# Substitutions in an antibody Fv against HypA

The target was the hydrogenase maturation factor HypA from the PVC group.

Target sequence: MHEASIMQNVFDLACDRMRAESATRIVRVRLRVGALAGVVPEALAFAFEAMRAGTPAALAEIEFERVPARLVCRACQREFEPDGFPDACPCCGSWNVDVRHGHELDLVLVEFARED

Starting Fv, numbered sequentially along each chain: VH: EVQLQESGPSLVKPSQTLSLTCSVTGDSISLAYWSWIRKFPGNKLEYMGYINVAGITYYHPSLKSRISITRDTSKNQYYLQLNSVTTEDTATYYCARSGLEYWGQGTSVTVSS VL: DIVLTQSPATLSVTPGDSVSLSCRASQSVGDALHWYQQKSHESPRLLIKYVSTLLSGIPSRFSGSGSGTDFTLSINSVETEDFGMYFCQQNYELPRTFGGGTKLEIK

Predicted complex (target, then binder):
Amino acid sequence: MHEASIMQNVFDLACDRMRAESATRIVRVRLRVGALAGVVPEALAFAFEAMRAGTPAALAEIEFERVPARLVCRACQREFEPDGFPDACPCCGSWNVDVRHGHELDLVLVEFARED
Amino acid sequence: EVQLQESGPSLVKPSQTLSLTCSVTGDSISLAYWSWIRKFPGNKLEYMGYINVAGITYYHPSLKSRISITRDTSKNQYYLQLNSVTTEDTATYYCARSGLEYWGQGTSVTVSS
Amino acid sequence: DIVLTQSPATLSVTPGDSVSLSCRASQSVGDALHWYQQKSHESPRLLIKYVSTLLSGIPSRFSGSGSGTDFTLSINSVETEDFGMYFCQQNYELPRTFGGGTKLEIK
Repeated sequence: MHEASIMQNVFDLACDRMRAESATRIVRVRLRVGALAGVVPEALAFAFEAMRAGTPAALAEIEFERVPARLVCRACQREFEPDGFPDACPCCGSWNVDVRHGHELDLVLVEFARED
Repeated sequence: EVQLQESGPSLVKPSQTLSLTCSVTGDSISLAYWSWIRKFPGNKLEYMGYINVAGITYYHPSLKSRISITRDTSKNQYYLQLNSVTTEDTATYYCARSGLEYWGQGTSVTVSS
Repeated sequence: DIVLTQSPATLSVTPGDSVSLSCRASQSVGDALHWYQQKSHESPRLLIKYVSTLLSGIPSRFSGSGSGTDFTLSINSVETEDFGMYFCQQNYELPRTFGGGTKLEIK
């Protein structure tokens, strides 16, 4: 359900870009997915496969870029990669941390083709 | 930069199973589509199939009863298995990334008794 | 399956000549037609995607044209490094198919 909503937005954006380029088919889509985005590439790929039929992306391939999690400790300003989430600063033990990277969910590439 | 390398036996007897490995560096195999292609003597190329991000496979209809494409994401490798081979399966086998812009070097396989 | 027919099977030329290689599809493939070069003992190399888009690093003497069922790869002023096999490939439908190839050889 969450994956289906994300993917519907991806199809809508990809189709908008396709029309802006006067193309008729979507052939490749690339998403950037953070480790903390709450979805994983496999789940998004299953949703893509289930939803692409009857769309301009019916034969399109989906691929992914992963973005590892990066946190910043508010107490000591150290940047670190967590072992799990949530996680404490390995330097000072504080739980007061901000997410620098890991929430990404971006459409970074759409490749098009024409029928004629 | 994405690099692919095929490995496996160069000689297989008829009726046996051909097993090949594609080792990938420079990209995660769990994030894209990965293909097998073969080139016969006489320069005929045949697209054999792929495995996608979800682990779902596509196989050429003429091979569907004999072919299996699998992967091991922890080793960043994917595999071709072709059962019940005959001399007509003698070819150079290539692994390739989707879009067929990145290919392995190819591995020559002879099926002979 | 979509059949791609390439002609001629062999093309013998002198460096500096300009040549055209033909690929004809058994049905329309739109612009989902790609061209590969394969030299002896090497893997296929993608030259042109979607009829006319050269990949990065491909010399500008290569160009592609056509639509639907008839496609052409042109090489303006062939260089010695261009000799080898050339294949067209359609990505319009599965199974993806290749043409039988044109061998470009020195006269």

All structures were computed, and each sequence change was judged from a predicted interface rather than by experiment.

## 1. H:N52A, L:A32L and L:E93Q

H:N52, in the heavy chain's CDR-H2, hydrogen-bonded to target E49. In the light chain, L:A32 (CDR-L1) had no steady contact and L:E93 (CDR-L3) grazed target L59. Predicted affinity rose sharply, and this candidate became the incumbent.

L:L32 packed against R25 and A113, while H:A52 only brushed E49 and L:Q93 still grazed L59. The H:V53 contact with P41 and the L:Y92 hydrogen bond to E115 disappeared. The leucine plausibly filled unused space, but its contribution was not isolated.

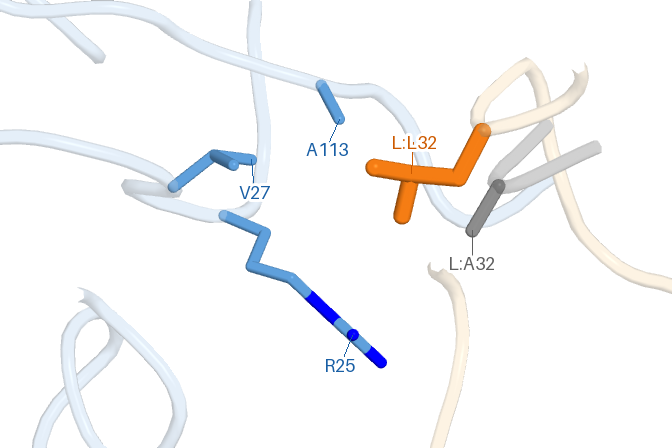
L:A32L near R25, V27 and A113, with the old side chain gray, the new one orange and target residues blue. Throughout, dashed lines are the polar contacts of just the one model drawn; some don't hold up in repeat predictions, and the text doesn't count them.

## 2. H:Y33M, L:N91L and L:Q93V

H:Y33, in CDR-H1, hydrogen-bonded to E49 and lay against E61 and I62. In CDR-L3, L:N91 skimmed R25 and V27, and L:Q93 skimmed L59. The combination was predicted to be strongly deleterious.

H:M33 kept only the E61 contact, and neither new light-chain residue engaged steadily, although the L:G68 backbone gained a hydrogen bond to D116. Losing tyrosine's ring and hydroxyl was a likely cost.

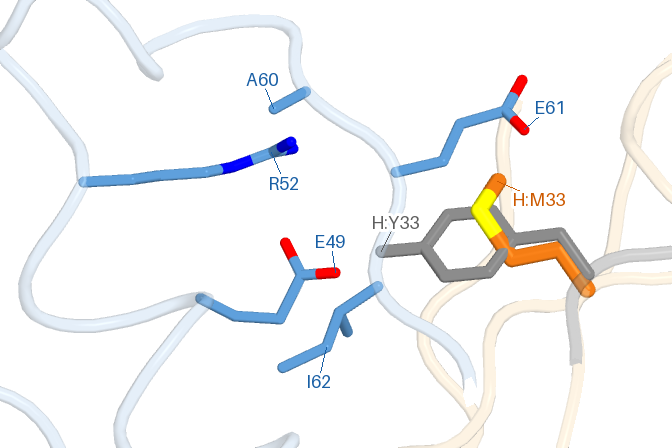
H:Y33M beside target E49, E61 and I62.

## 3. L:G30I

L:G30, in CDR-L1, made glancing contact with the target's tail at R114, E115 and D116. With isoleucine there, predicted binding was weaker.

L:I30 packed on R114 and E115, but its neighbors suffered: L:D31 lost its backbone-to-backbone hydrogen bond with R114, L:L32 its packing on R25, and L:Y92 its packing on E115. The added bulk probably disturbed how the tail sat against the light chain.

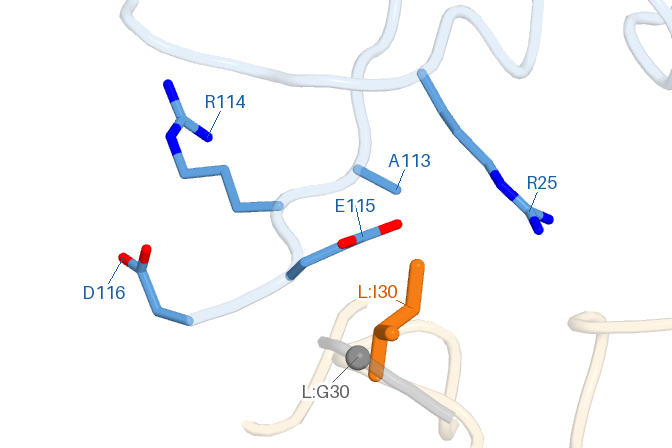
L:G30I beside target R114, E115 and D116.

## 4. H:A32R

H:A32, in CDR-H1, scarcely reached E63 on a target strand. Arginine was predicted to be beneficial and was carried forward.

H:R32 packed against E63 and formed a salt bridge with it, despite the nearby positive charge of target R30. H:R97 gave up both its own bridge to E63 and its proximity to R30. Since the bridge essentially changed hands, the advantage may have come from better placement and added packing.

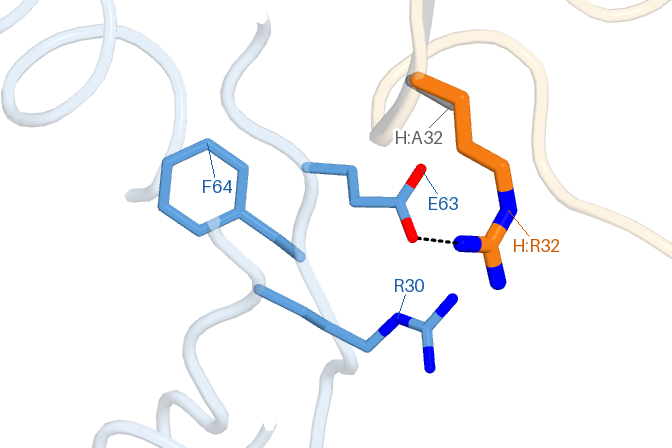
H:A32R with target R30, E63 and F64.

## 5. L:S28R, L:G30D and L:Y92E

L:S28, in CDR-L1, hydrogen-bonded to D116, and L:G30 skimmed the tail. L:Y92, in CDR-L3, packed on R25 and E115, with a backbone hydrogen bond to R25. Predicted affinity fell.

Both new carboxylates formed salt bridges with R25, but L:D30 also pressed against the like-charged E115, and L:R28 only grazed D116. L:L32 shifted from R25 to V27, and H:R32 exchanged its E63 bridge for a hydrogen bond to the F64 backbone. The new charge pairs apparently could not offset repulsion and lost aromatic packing.

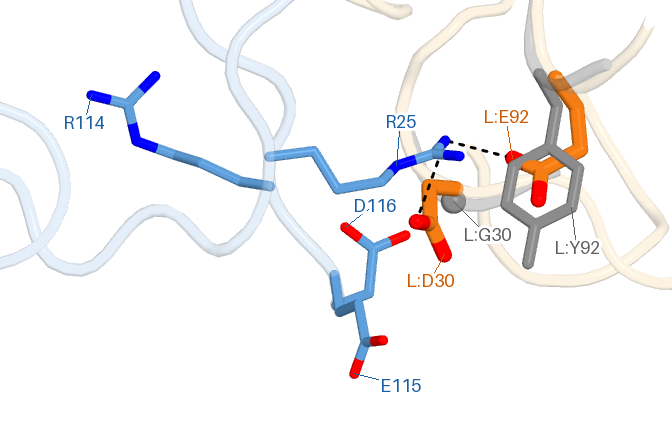
L:G30D and L:Y92E near target R25, R114, E115 and D116.

## 6. H:Y33I

This candidate changed only the tyrosine touching E49, E61 and I62. Predicted binding was much weaker.

No reliable pose emerged, so new contacts could not be assigned. Like methionine, isoleucine has neither a flat ring nor a hydroxyl, suggesting that hydrophobicity alone was insufficient here.

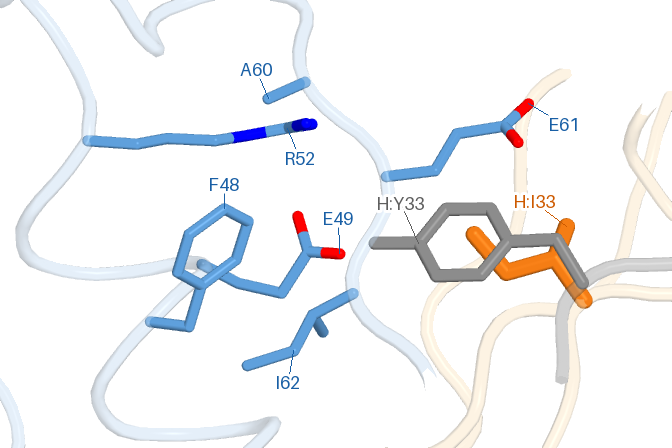
H:Y33I with target E49, E61 and I62.

## 7. H:L31M, H:R32T and L:D31E

H:L31, in CDR-H1, packed on P41, F64 and R66, while H:R32 paired with E63. L:D31 rested on A113 and R114. Both residues at position 31 made backbone hydrogen bonds to the target. Together, the substitutions were predicted to be deleterious.

Those backbone bonds survived, but H:M31 lost R66, H:T32 offered E63 only a hydrogen bond, and L:E31 lost A113 while gaining a salt bridge to R114. Reduced packing could explain the decline, though no single substitution could be blamed.

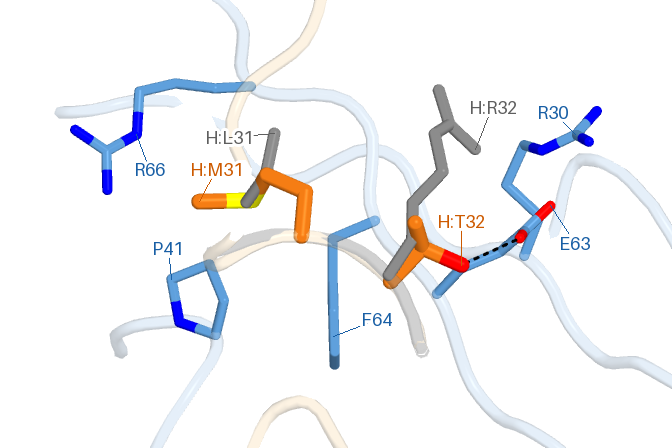
H:L31M and H:R32T near target P41, E63, F64 and R66.

## 8. H:G99S

H:G99, in CDR-H3, lightly touched R28. Serine was predicted to be neutral, and the incumbent stayed.

H:S99 brushed R28 and E61 without a hydrogen bond, suggesting room for a small side chain but little to gain.

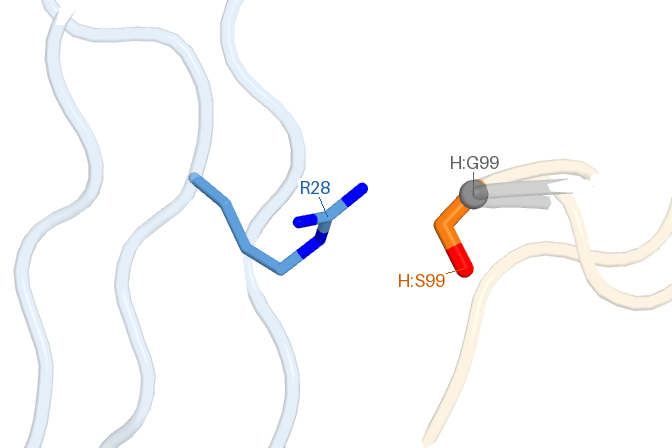
H:G99S beside target R28.

## 9. H:V53L

H:V53, in CDR-H2, nestled against A45 on a target helix and F64 on a strand. Leucine caused a steep fall in predicted affinity.

The complex could not be modelled with confidence. The longer, differently branched side chain may have overfilled a snug hydrophobic site.

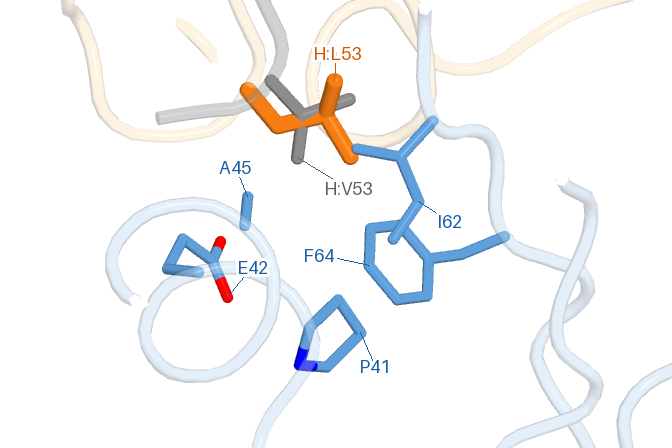
H:V53L near target P41, A45, I62 and F64.

## 10. L:Y50N

L:Y50, in CDR-L2, packed against E111 and hydrogen-bonded to it. Predicted binding was essentially unchanged, and the tyrosine was retained.

L:N50 had no persistent contact, while L:L32 picked up V27. Either that compensated, or the tyrosine had contributed little.

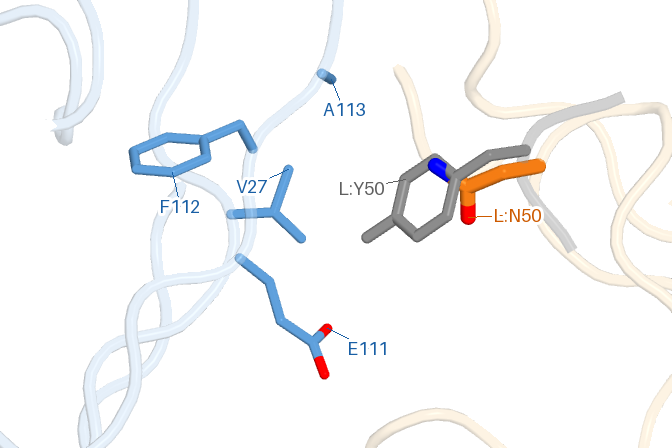
L:Y50N near target V27, E111 and A113.

## 11. L:G30L

Leucine replaced the glycine that skimmed R114, E115 and D116. The substitution was predicted to be severely deleterious.

L:L30 packed on E115, but L:Y92 lost that contact, L:S28 lost its bond to D116, and L:L32 again traded R25 for V27. Isoleucine, aspartate and leucine had all accompanied the loss of L:L32 packing on R25, suggesting that this loop needed glycine's small size or backbone freedom.

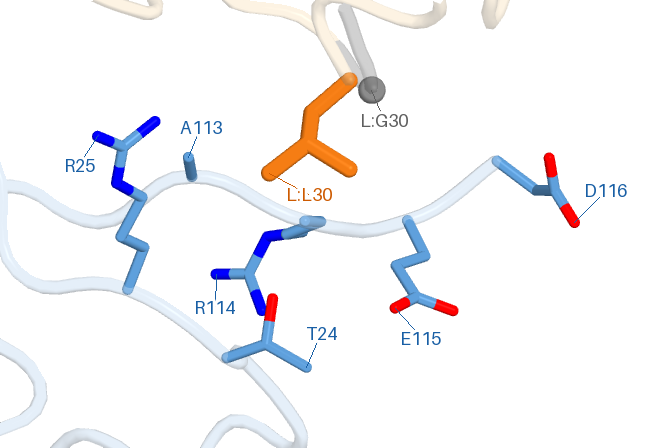
L:G30L beside target R25, R114, E115 and D116.

## 12. H:Y33H, H:I56L and L:Y50R

H:Y33 contacted E49, E61 and I62; H:I56, in CDR-H2, packed on E49; and L:Y50 engaged E111. This candidate's predicted binding was weaker than the incumbent's.

H:H33 retained only E61, and H:L56 still packed on E49. L:R50 merely brushed E111 and F112, forming no salt bridge, while L:L32 gained V27. Given the earlier results at H:33, histidine's shorter reach was the leading suspect.

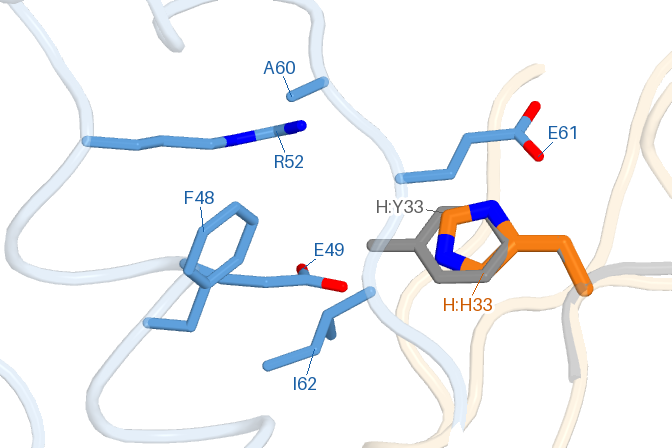
H:Y33H with target E49, E61 and I62.

## 13. L:S28A

The L:S28 hydroxyl hydrogen-bonded to the target's terminal D116. Removing it left predicted affinity about level, and the incumbent stood.

L:A28 made no lasting contact. A bond to a probably mobile, solvent-exposed terminus may have been worth little.

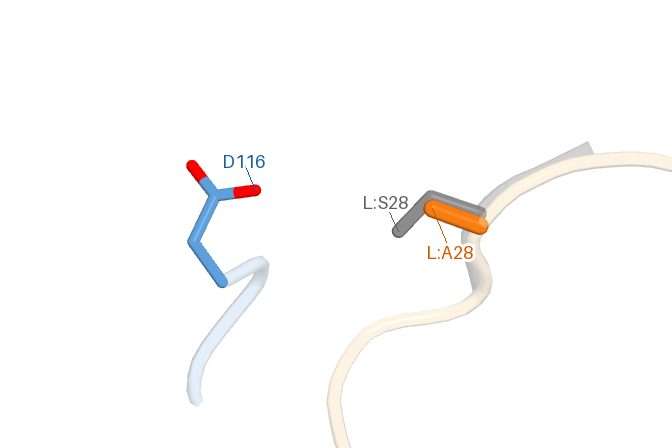
L:S28A beside target D116.

## 14. H:I56S

H:I56 rested its hydrocarbon side chain against the charged E49. With serine, predicted binding was stronger, giving a new incumbent.

H:S56 hydrogen-bonded to E49, while H:Y33 stopped doing so. A small hydroxyl probably suited the carboxylate better than isoleucine or leucine did. The handover also suggested that the tyrosine mattered largely for its packing on E61 and I62.

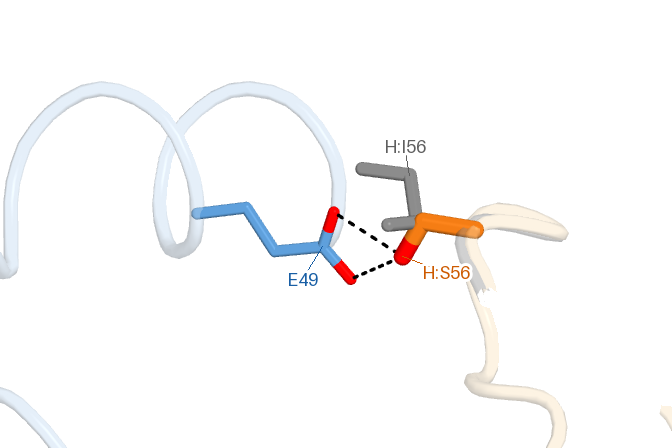
H:I56S beside target E49.

## 15. H:G99T

Threonine replaced the CDR-H3 glycine that grazed R28. The effect was predicted to be neutral, so glycine remained.

H:T99 packed on R28, but H:R32 lost its salt bridge to E63, and the two changes may have cancelled.

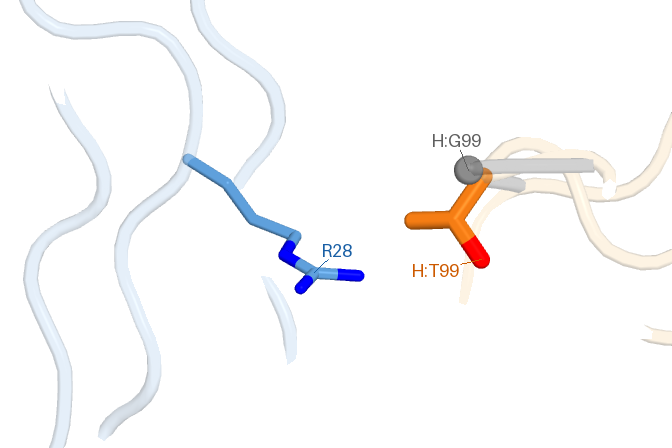
H:G99T beside target R28.

## The resulting design

The best design was candidate 14, carrying H:A32R, H:N52A, H:I56S, L:A32L and L:E93Q. Its interface was modelled confidently, with predicted binding much stronger than at the start.

Final Fv: VH: EVQLQESGPSLVKPSQTLSLTCSVTGDSISLRYWSWIRKFPGNKLEYMGYIAVAGSTYYHPSLKSRISITRDTSKNQYYLQLNSVTTEDTATYYCARSGLEYWGQGTSVTVSS VL: DIVLTQSPATLSVTPGDSVSLSCRASQSVGDLLHWYQQKSHESPRLLIKYVSTLLSGIPSRFSGSGSGTDFTLSINSVETEDFGMYFCQQNYQLPRTFGGGTKLEIK

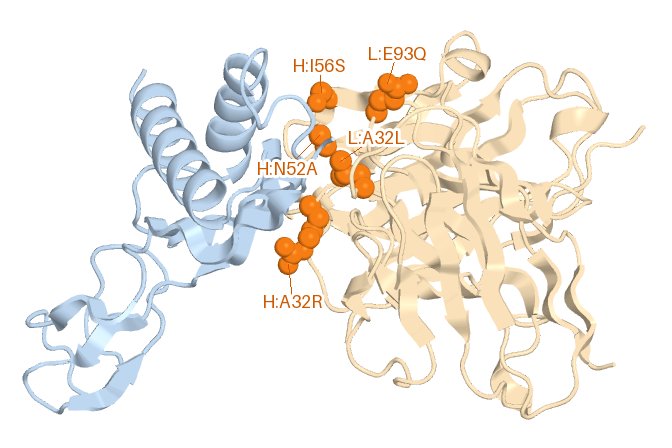
The final complex, with the target pale blue, the binder pale orange and side chains that differ from the start shown as orange spheres.

## What the predictions favor

On the heavy chain, the predictions favor tyrosine at H:33 against E61 and I62, compact valine at H:53 against A45 and F64, and leucine at H:31 across P41, F64 and R66. The target's acidic residues suit well-placed polar partners: arginine at H:32 for E63 and serine at H:56 for E49. H:S98 and L:R96 also engage E61 in the model, though neither was varied.

On the light chain, they favor glycine at L:30, leaving L:D31 to pair with the R114 backbone and L:Y92 to pack on R25 and E115. Leucine at L:32 adds packing on R25 and A113, although its benefit was seen only in combination. L:28, L:50 and H:99 appear more tolerant.

The main things to avoid are bulk at L:30, lengthening H:V53, replacing H:Y33, and adding salt bridges at the expense of existing packing.